The binder covers a stretch of β-sheet and nearby loops on the target, a nuclear transport factor 2 family protein from Alcaligenaceae. This surface has a small hydrophobic patch, exposed backbone around a turn, and many lysines and arginines.

Target sequence: MPTSIPYSQCAQAIAHFYLSLDQGDTEGLLSCVAPDTVWLRQGKTLTGPAEIRAALAERNPDRITSHQYSNLQVTMEDATTASAVYYLTVYDNQHPSGGLQLKTILRSKDTFSLRGELWVLTHKRSKKHL

Starting binder, a 66-residue minibinder: SDAEFAEEFRRRLEEEAANADDDDDGNGNGSLLNFDNPEVDRLWRRYVAYVVAEKAASSSSAAASQ

Modelled complex:
């Protein structure tokens, strides 16, 4: 049976992930994470909720962020695998001049796998744009 | 071997990130992050498959010893 492109589920999961991250809502972020989800973060491959929780607990509590995704494109890699590529624009308050400022623009790729009727985040990675 | 491949892949990822910004998603911009290249994507999938399998094996071993 052909599988429709899961744009809405992917977009919602990406939005929820970064809204949770920016709100300091670790449990909200982990609701997007499966036991085998791999997040490549700061060169480290975080696998599953326990490793991700530990890494988030080490975030600087004074850092305020806003992660905004845009130009999301979802394509099917096969019947049960979709990739979501997007820009991730990051603002934070750690710039030496002070205030909330643009920190970076990243090019991100998330991979989702169909498990039952749910598209589950399995891979997350980013690189600097250009 | 898969273990040797995975250790080298991990080492390169960590080296590149050491020079990156302090963002949660910051990994730098090395060749291993070029997911638009199909060969890089294939290597990534091989690496992740190993990492997930190794974690699963370690978890089963820890549970059995308790």
């Amino acid at each position: 049976m052909p599988t429709s492109i899961p744009y809405s589920q992917c977009a919602q999961a990406i939005a929820h992930f970064y809204l949770s991250l920016d709100q300091g809502d670790t449990e909200g972020l982990l609701s997007c994470v499966a036991p085998d989800t791999v997040w490549l973060r700061q060169g480290k491959t975080l696998t599953g909720p326990a490793e991700i929780r530990a890494a988030l607990a080490e975030r600087n509590p004074d850092r305020i962020t806003s992660h905004q995704y845009s130009n999301l494109q979802v394509t099917m890699e096969d019947a049960t695998t979709a990739s979501a590529v997007y820009y991730l624009t990051v603002y934070d308050n750690q710039h030496p001049s002070g205030g909330l400022q643009l920190k970076t623009i990243l090019r991100s790729k998330d991979t989702f796998s169909l498990r039952g009727e749910l598209w589950v985040l399995t891979h997350k990675r980013s690189k600097k744009h250009l | 071997s898969d273990a040797e491949f995975a250790e080298e892949f991990r080492r390169r990822l960590e080296e590149e990130a050491a020079n990156a910004d302090d963002d949660d998603d910051g990994n730098g911009n090395g060749s291993l992050l070029n997911f638009d290249n199909p060969e890089v994507d294939r290597l990534w999938r091989r690496y992740v498959a190993y990492v997930v399998a190794e974690k699963a094996a370690s978890s089963s071993s820890a549970a059995a010893s308790q």

The binder meets the target with two helices and the long, aspartate-rich loop between them. Each mutant is compared with the parent sequence, meaning the best design up to that point. All structures and binding effects described here are computed, not measured.

## Mutant 1: A17V and D23E

Together, A17V and D23E are predicted to be strongly deleterious. In the binder's first helix, A17 rests against target Q42, whereas valine meets G43. The loop residue D23 has a backbone hydrogen bond to target Q42, but glutamate finds no lasting partner. The binder also shifts, and its N27 loses contact with target L40. Neither mutation can be blamed alone.

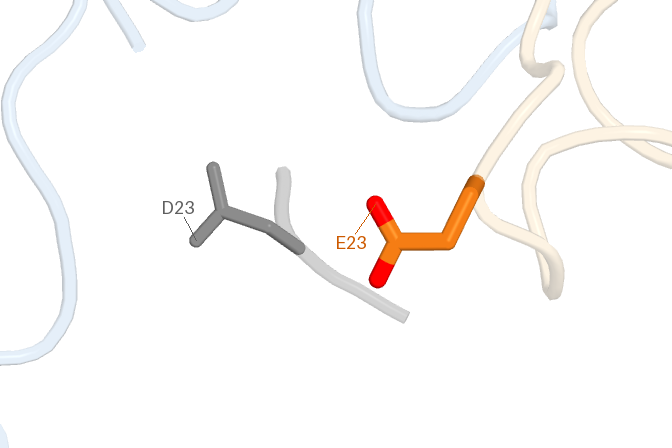
D23E with the old binder overlaid on the new pose, old side chain in gray and new in orange; target residues, blue in close-ups, are too distant to appear here. Each close-up shows one of several predicted models, with close polar atoms joined by dashes; a bond that most other predictions lack is treated as absent in the text.

## Mutant 2: V52T

Predicted affinity decreases with V52T. Valine, in the second helix, sits against target D36, and threonine does not hold that contact. The two are similar in size, so the cost may come from replacing a methyl with a hydroxyl that prefers water. Binder G28 and N29 also let go of target K128.

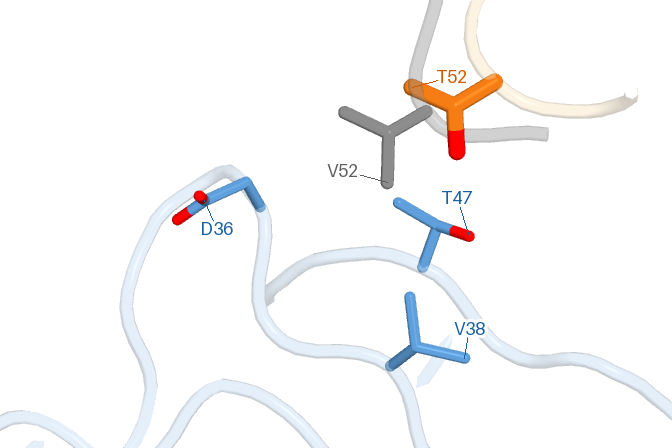
V52T beside target D36, V38 and T47.

## Mutant 3: D36E

D36E is predicted to be neutral and is not kept. Aspartate at this binder loop position forms a salt bridge with target R107, and the longer glutamate reaches K127 too. Exposed ion pairs compete with water, which may be why the addition brings no gain.

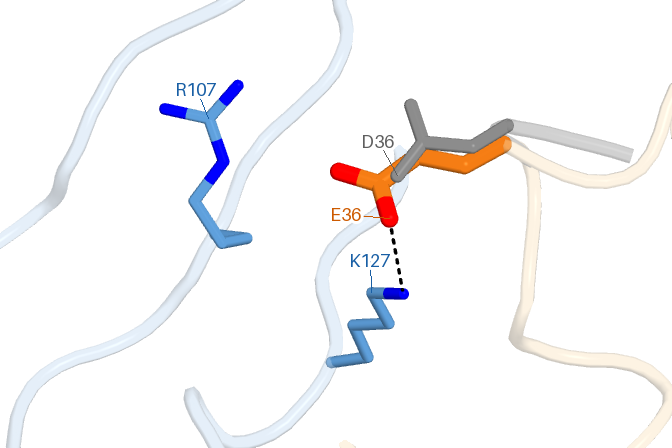
D36E with target R107 and K127.

## Mutant 4: D22T and V51T

The double mutant D22T/V51T ranks lower. Loop position 22 gives up its charge and a glancing contact with target K103, gaining a backbone hydrogen bond to Q42. Position 51, in the second helix, only grazes target T45 and T47 either way. Binder W44 loses its hydrogen bond to target H123, a possible cause that cannot be assigned to either mutation.

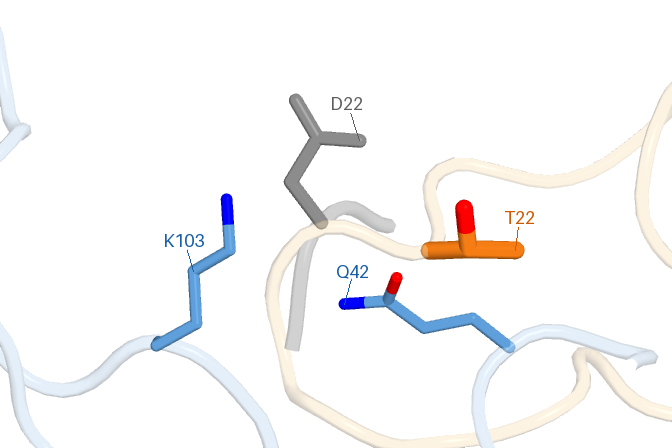
D22T near target Q42 and K103.

## Mutant 5: D24Q and N27S

Combining D24Q with N27S is computed to be unfavorable. In the parent loop, D24 forms salt bridges with target R41, R59 and R63, while N27 hydrogen-bonds to the target backbone at L40, Q42, G43 and S126. Glutamine merely brushes target K128, serine has no stable contact, and the binder moves. Removing a negative charge from an arginine cluster is a plausible cause, though it is not tested alone.

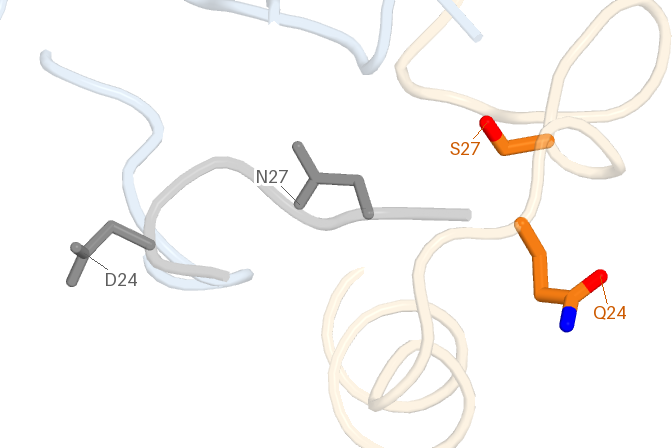
N27S and D24Q with the old binder overlaid on the new pose, and no target residue near enough to draw.

## Mutant 6: V52A

V52A is predicted to be deleterious. Alanine loses the contact with target D36, and the hydrogen bond from binder W44 to target H123 disappears. Taken with V52T, this suggests that the position needs both the bulk and the nonpolar surface of valine.

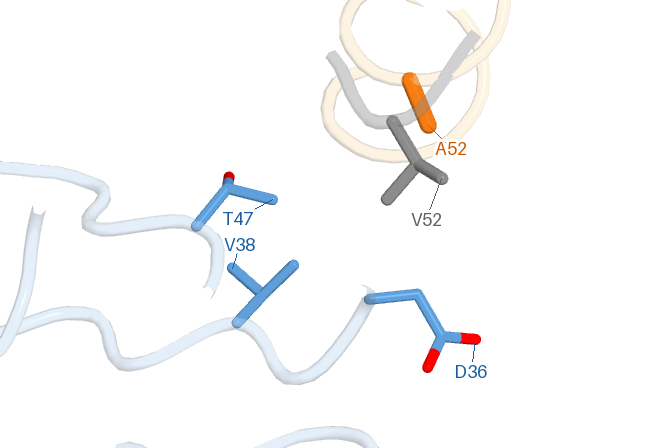
V52A alongside target D36, V38 and T47.

## Mutant 7: N34D

With N34D, predicted affinity is essentially unchanged, so the parent sequence stays. A hydrogen bond from the binder loop to target K127 becomes a salt bridge. The added attraction may be offset by the greater cost of stripping water from a charged group.

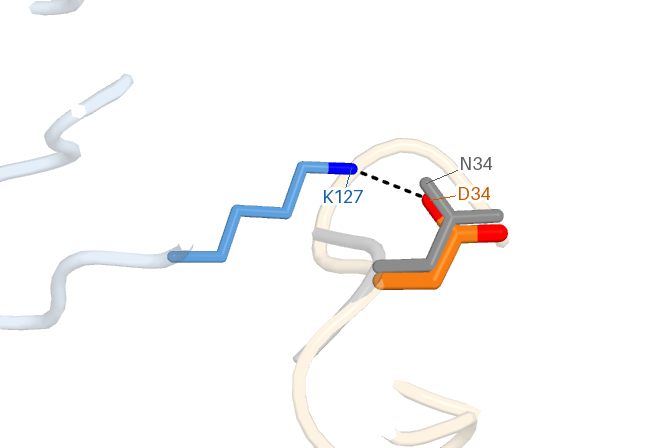
N34D next to target K127.

## Mutant 8: F35A

F35A ranks far lower. The phenylalanine reaches from the binder loop to lie against target R107, S108, K109, R125 and K127. Lysine and arginine have long hydrocarbon stems that can cradle a ring, and a methyl group probably cannot fill that space. The mutant cannot be placed reliably on the target, so its contacts are unknown.

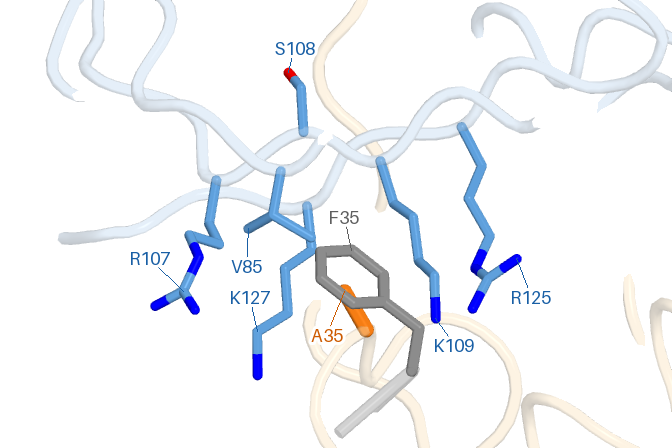
F35A among target V85, R107, S108, K109, R125 and K127.

## Mutant 9: D23E and F35R

Predicted affinity decreases sharply with D23E plus F35R, and again no trustworthy binding mode emerges. Arginine replaces the ring with a positive charge at a site that faces basic target residues. That is a likely cause given F35A, but D23E, at a position that bonds to target Q42 in the parent, may contribute.

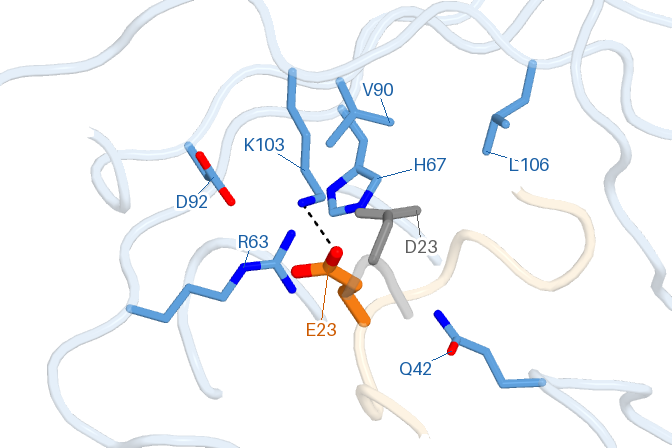
D23E with target Q42, R63, H67, V90, D92, K103 and L106.

## Mutant 10: E14K

The charge reversal E14K is computed to be unfavorable. Glutamate in the first helix lightly contacts target G43 and K44, while lysine settles on nothing, perhaps because K44 repels it. Other contacts fall away too, including binder L13 with target L40 and binder G26 with target Q42.

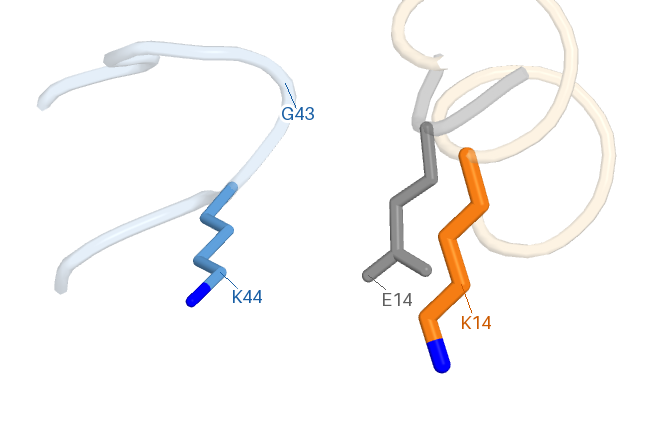
E14K near target G43 and K44.

## Mutant 11: L13G

L13G ranks lower than the parent sequence. Leucine makes a hydrophobic contact with target L40, whereas glycine only skims G43 and may also loosen the first helix. Binder L33 moves in against target L40, but binder D41 loses its salt bridge to target K109, and binder W44 its hydrogen bond to target H123.

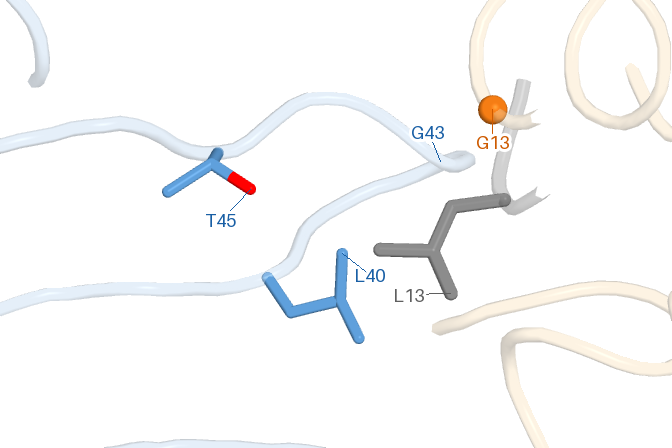
L13G with target L40, G43 and T45.

## Mutant 12: A17L

A17L is predicted to be deleterious. Like valine earlier, leucine contacts target G43 instead of Q42, and the binder loop loses backbone hydrogen bonds to target Q42 and K128. A larger residue here seems to crowd the target's turn.

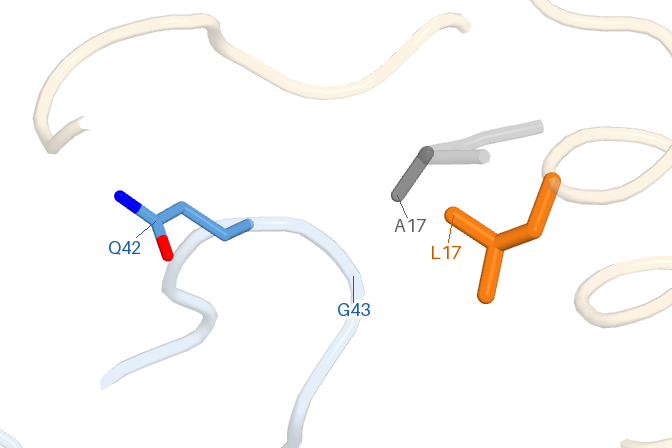
A17L beside target Q42 and G43.

## Mutant 13: N27G

N27G ranks about level with the parent sequence and is not carried forward. The asparagine's hydrogen bonds to the target backbone give way to a faint contact with S126, and binder G26 and N29 lose their contacts with target Q42 and K128. A new contact between binder L33 and target L40 may compensate. Even a well-connected side chain can be replaceable.

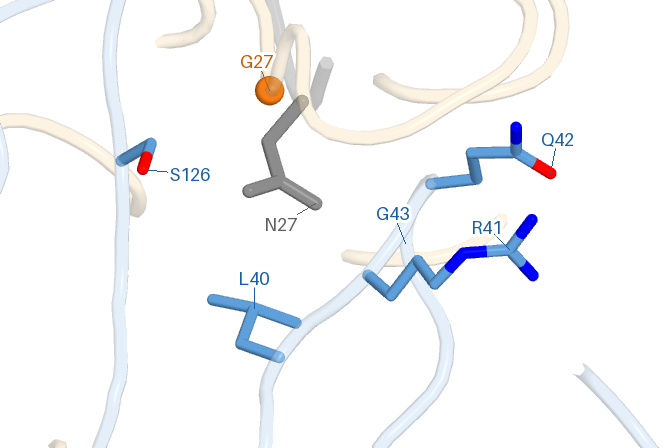
N27G with target L40, R41, Q42, G43 and S126.

## Mutant 14: L33V

Predicted affinity increases with L33V, which joins the parent sequence. Both leucine and valine at this loop position lean on target K127, so the contacts do not explain the gain. One possibility is that the β-branched valine restricts the loop in a helpful way.

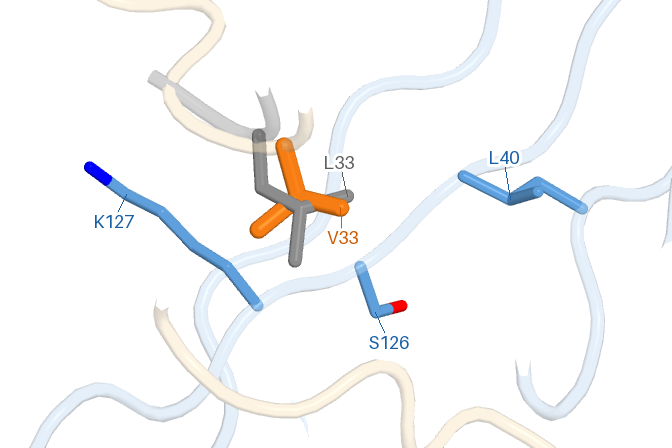
L33V near target L40, S126 and K127.

## Mutant 15: D24E and Y47F

Adding D24E and Y47F to the L33V parent is computed to be favorable, and both are kept. Glutamate preserves the salt bridges to target R41, R59 and R63 and adds a backbone hydrogen bond to Q42. Its loop neighbors D22, D23 and D25 gain contacts with target K128, T104 and R41, respectively. In the second helix, phenylalanine stays against target T45 without tyrosine's hydrogen bond. The longer acid may seat the loop better, but either mutation could be responsible.

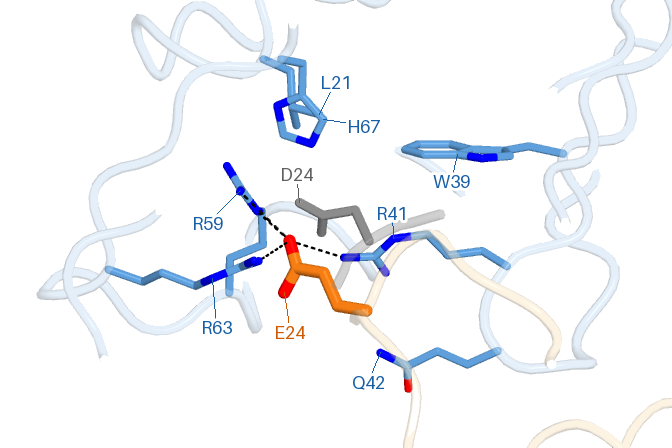
D24E among target L21, W39, R41, Q42, R59, R63 and H67.

## Mutant 16: E14Q

E14Q is predicted to be neutral, leaving the parent sequence as it is. Glutamine keeps the same light contact with target G43 and K44. Alongside E14K, this suggests that avoiding a positive charge here matters more than having a negative one.

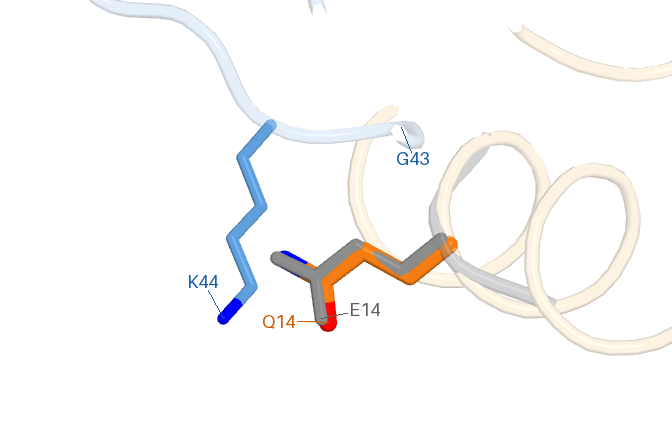
E14Q beside target G43 and K44.

## Mutant 17: D41E

D41E ranks higher and is carried forward. In the second helix, aspartate pairs with target K109 and R125 but also lies close to the negative charge of target E77. Glutamate keeps the salt bridges without that close approach, so relief of repulsion is a likely explanation. The gain comes despite the loss of a salt bridge between binder D36 and target K127.

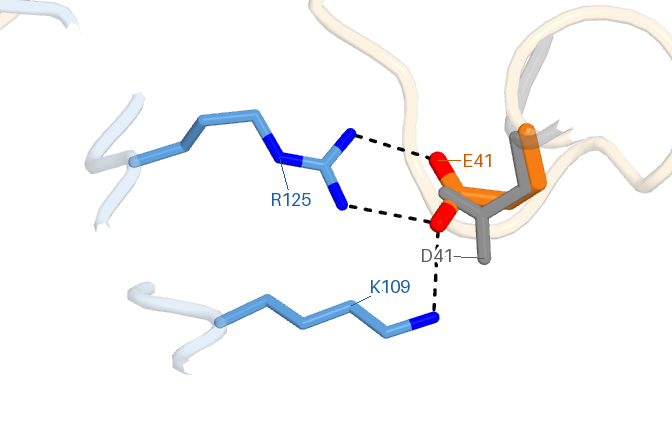
D41E with target K109 and R125.

## Mutant 18: N27E

On this updated parent, N27E is computed to be unfavorable. Like asparagine, glutamate engages the target backbone around Q42 and G43, and it also lies against R41 and K127. Binder D25 gains contacts, while binder D22 loses target K128 and binder D23 loses target R63 and T104. Since glycine is tolerated in an earlier parent, the trouble may be that a longer, charged side chain rearranges the loop.

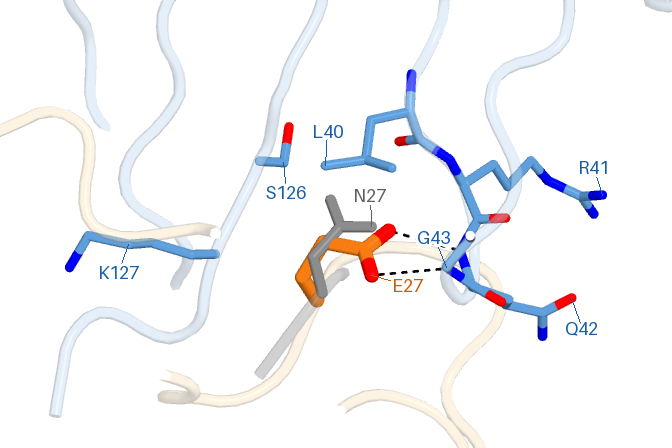
N27E among target L40, R41, Q42, G43, S126 and K127.

## Mutant 19: D22Y and E24Y

Predicted affinity decreases when D22Y and E24Y are made together. Binder position 22 moves from target K128 to Q42, and position 24 leaves target R41, R59 and R63 to rest on T104, L106 and K128. Binder D25 takes over salt bridges to target R59 and R63. The aromatic contacts apparently do not make up for the lost acids, though the two effects cannot be separated.

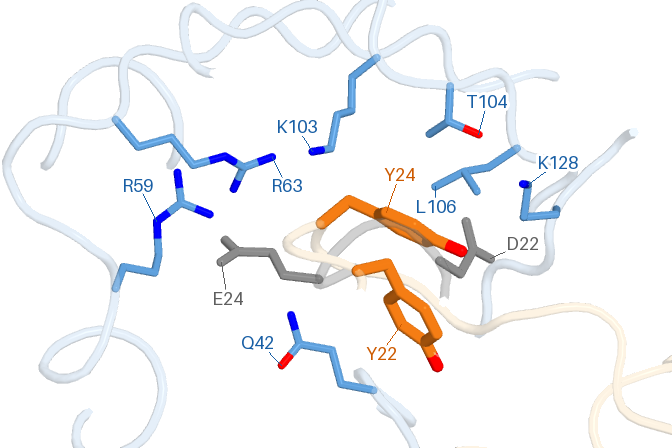
E24Y and D22Y with target Q42, R59, R63, K103, T104, L106 and K128.

## What this target wants

The best design carries D24E, L33V, D41E and Y47F. It ranks far higher than the starting binder, and its interface is predicted with confidence.

Final sequence: SDAEFAEEFRRRLEEEAANADDDEDGNGNGSLVNFDNPEVERLWRRFVAYVVAEKAASSSSAAASQ

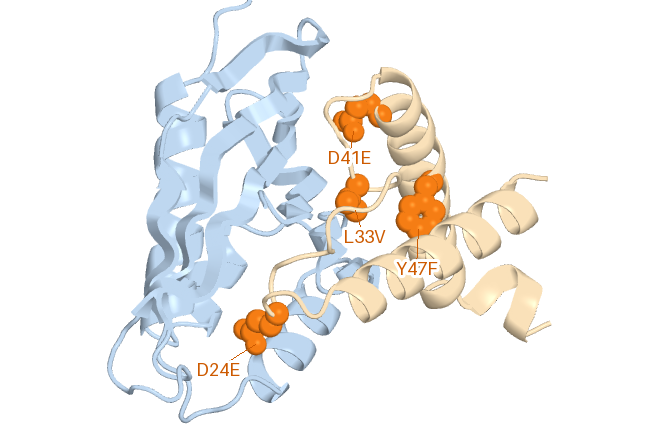
The final complex, with the target in pale blue, the binder in pale orange and the side chains that differ from the start as orange spheres.

The predictions favor nonpolar anchors combined with well-placed acids. The clearest anchor is binder F35, whose ring lies among target R107, K109 and K127. Binder L13 against target L40 and binder V52 against target D36 are also preferred over the replacements tried. Binder W44 and V48 cover the patch around target V38, L40 and H123, although no mutant tests them. In the loop, valine is favored over leucine at position 33.

Among the acids, glutamate at binder position 41 is favored, reaching target K109 and R125 while staying clear of E77. Glutamate at position 24 suits the target's R41, R59 and R63 cluster, though its predicted benefit is seen only together with F47. Extra salt bridges to target K127 from binder positions 34 or 36 bring no predicted gain.

On the binder, the predictions argue most strongly against removing the ring at 35. They also disfavor a bulky residue at 17, lysine at 14, glycine at 13, glutamate at 27, and a smaller or more polar residue at 52. The acids at 22 and 24 look worth keeping, since every double mutant that removes either ranks lower.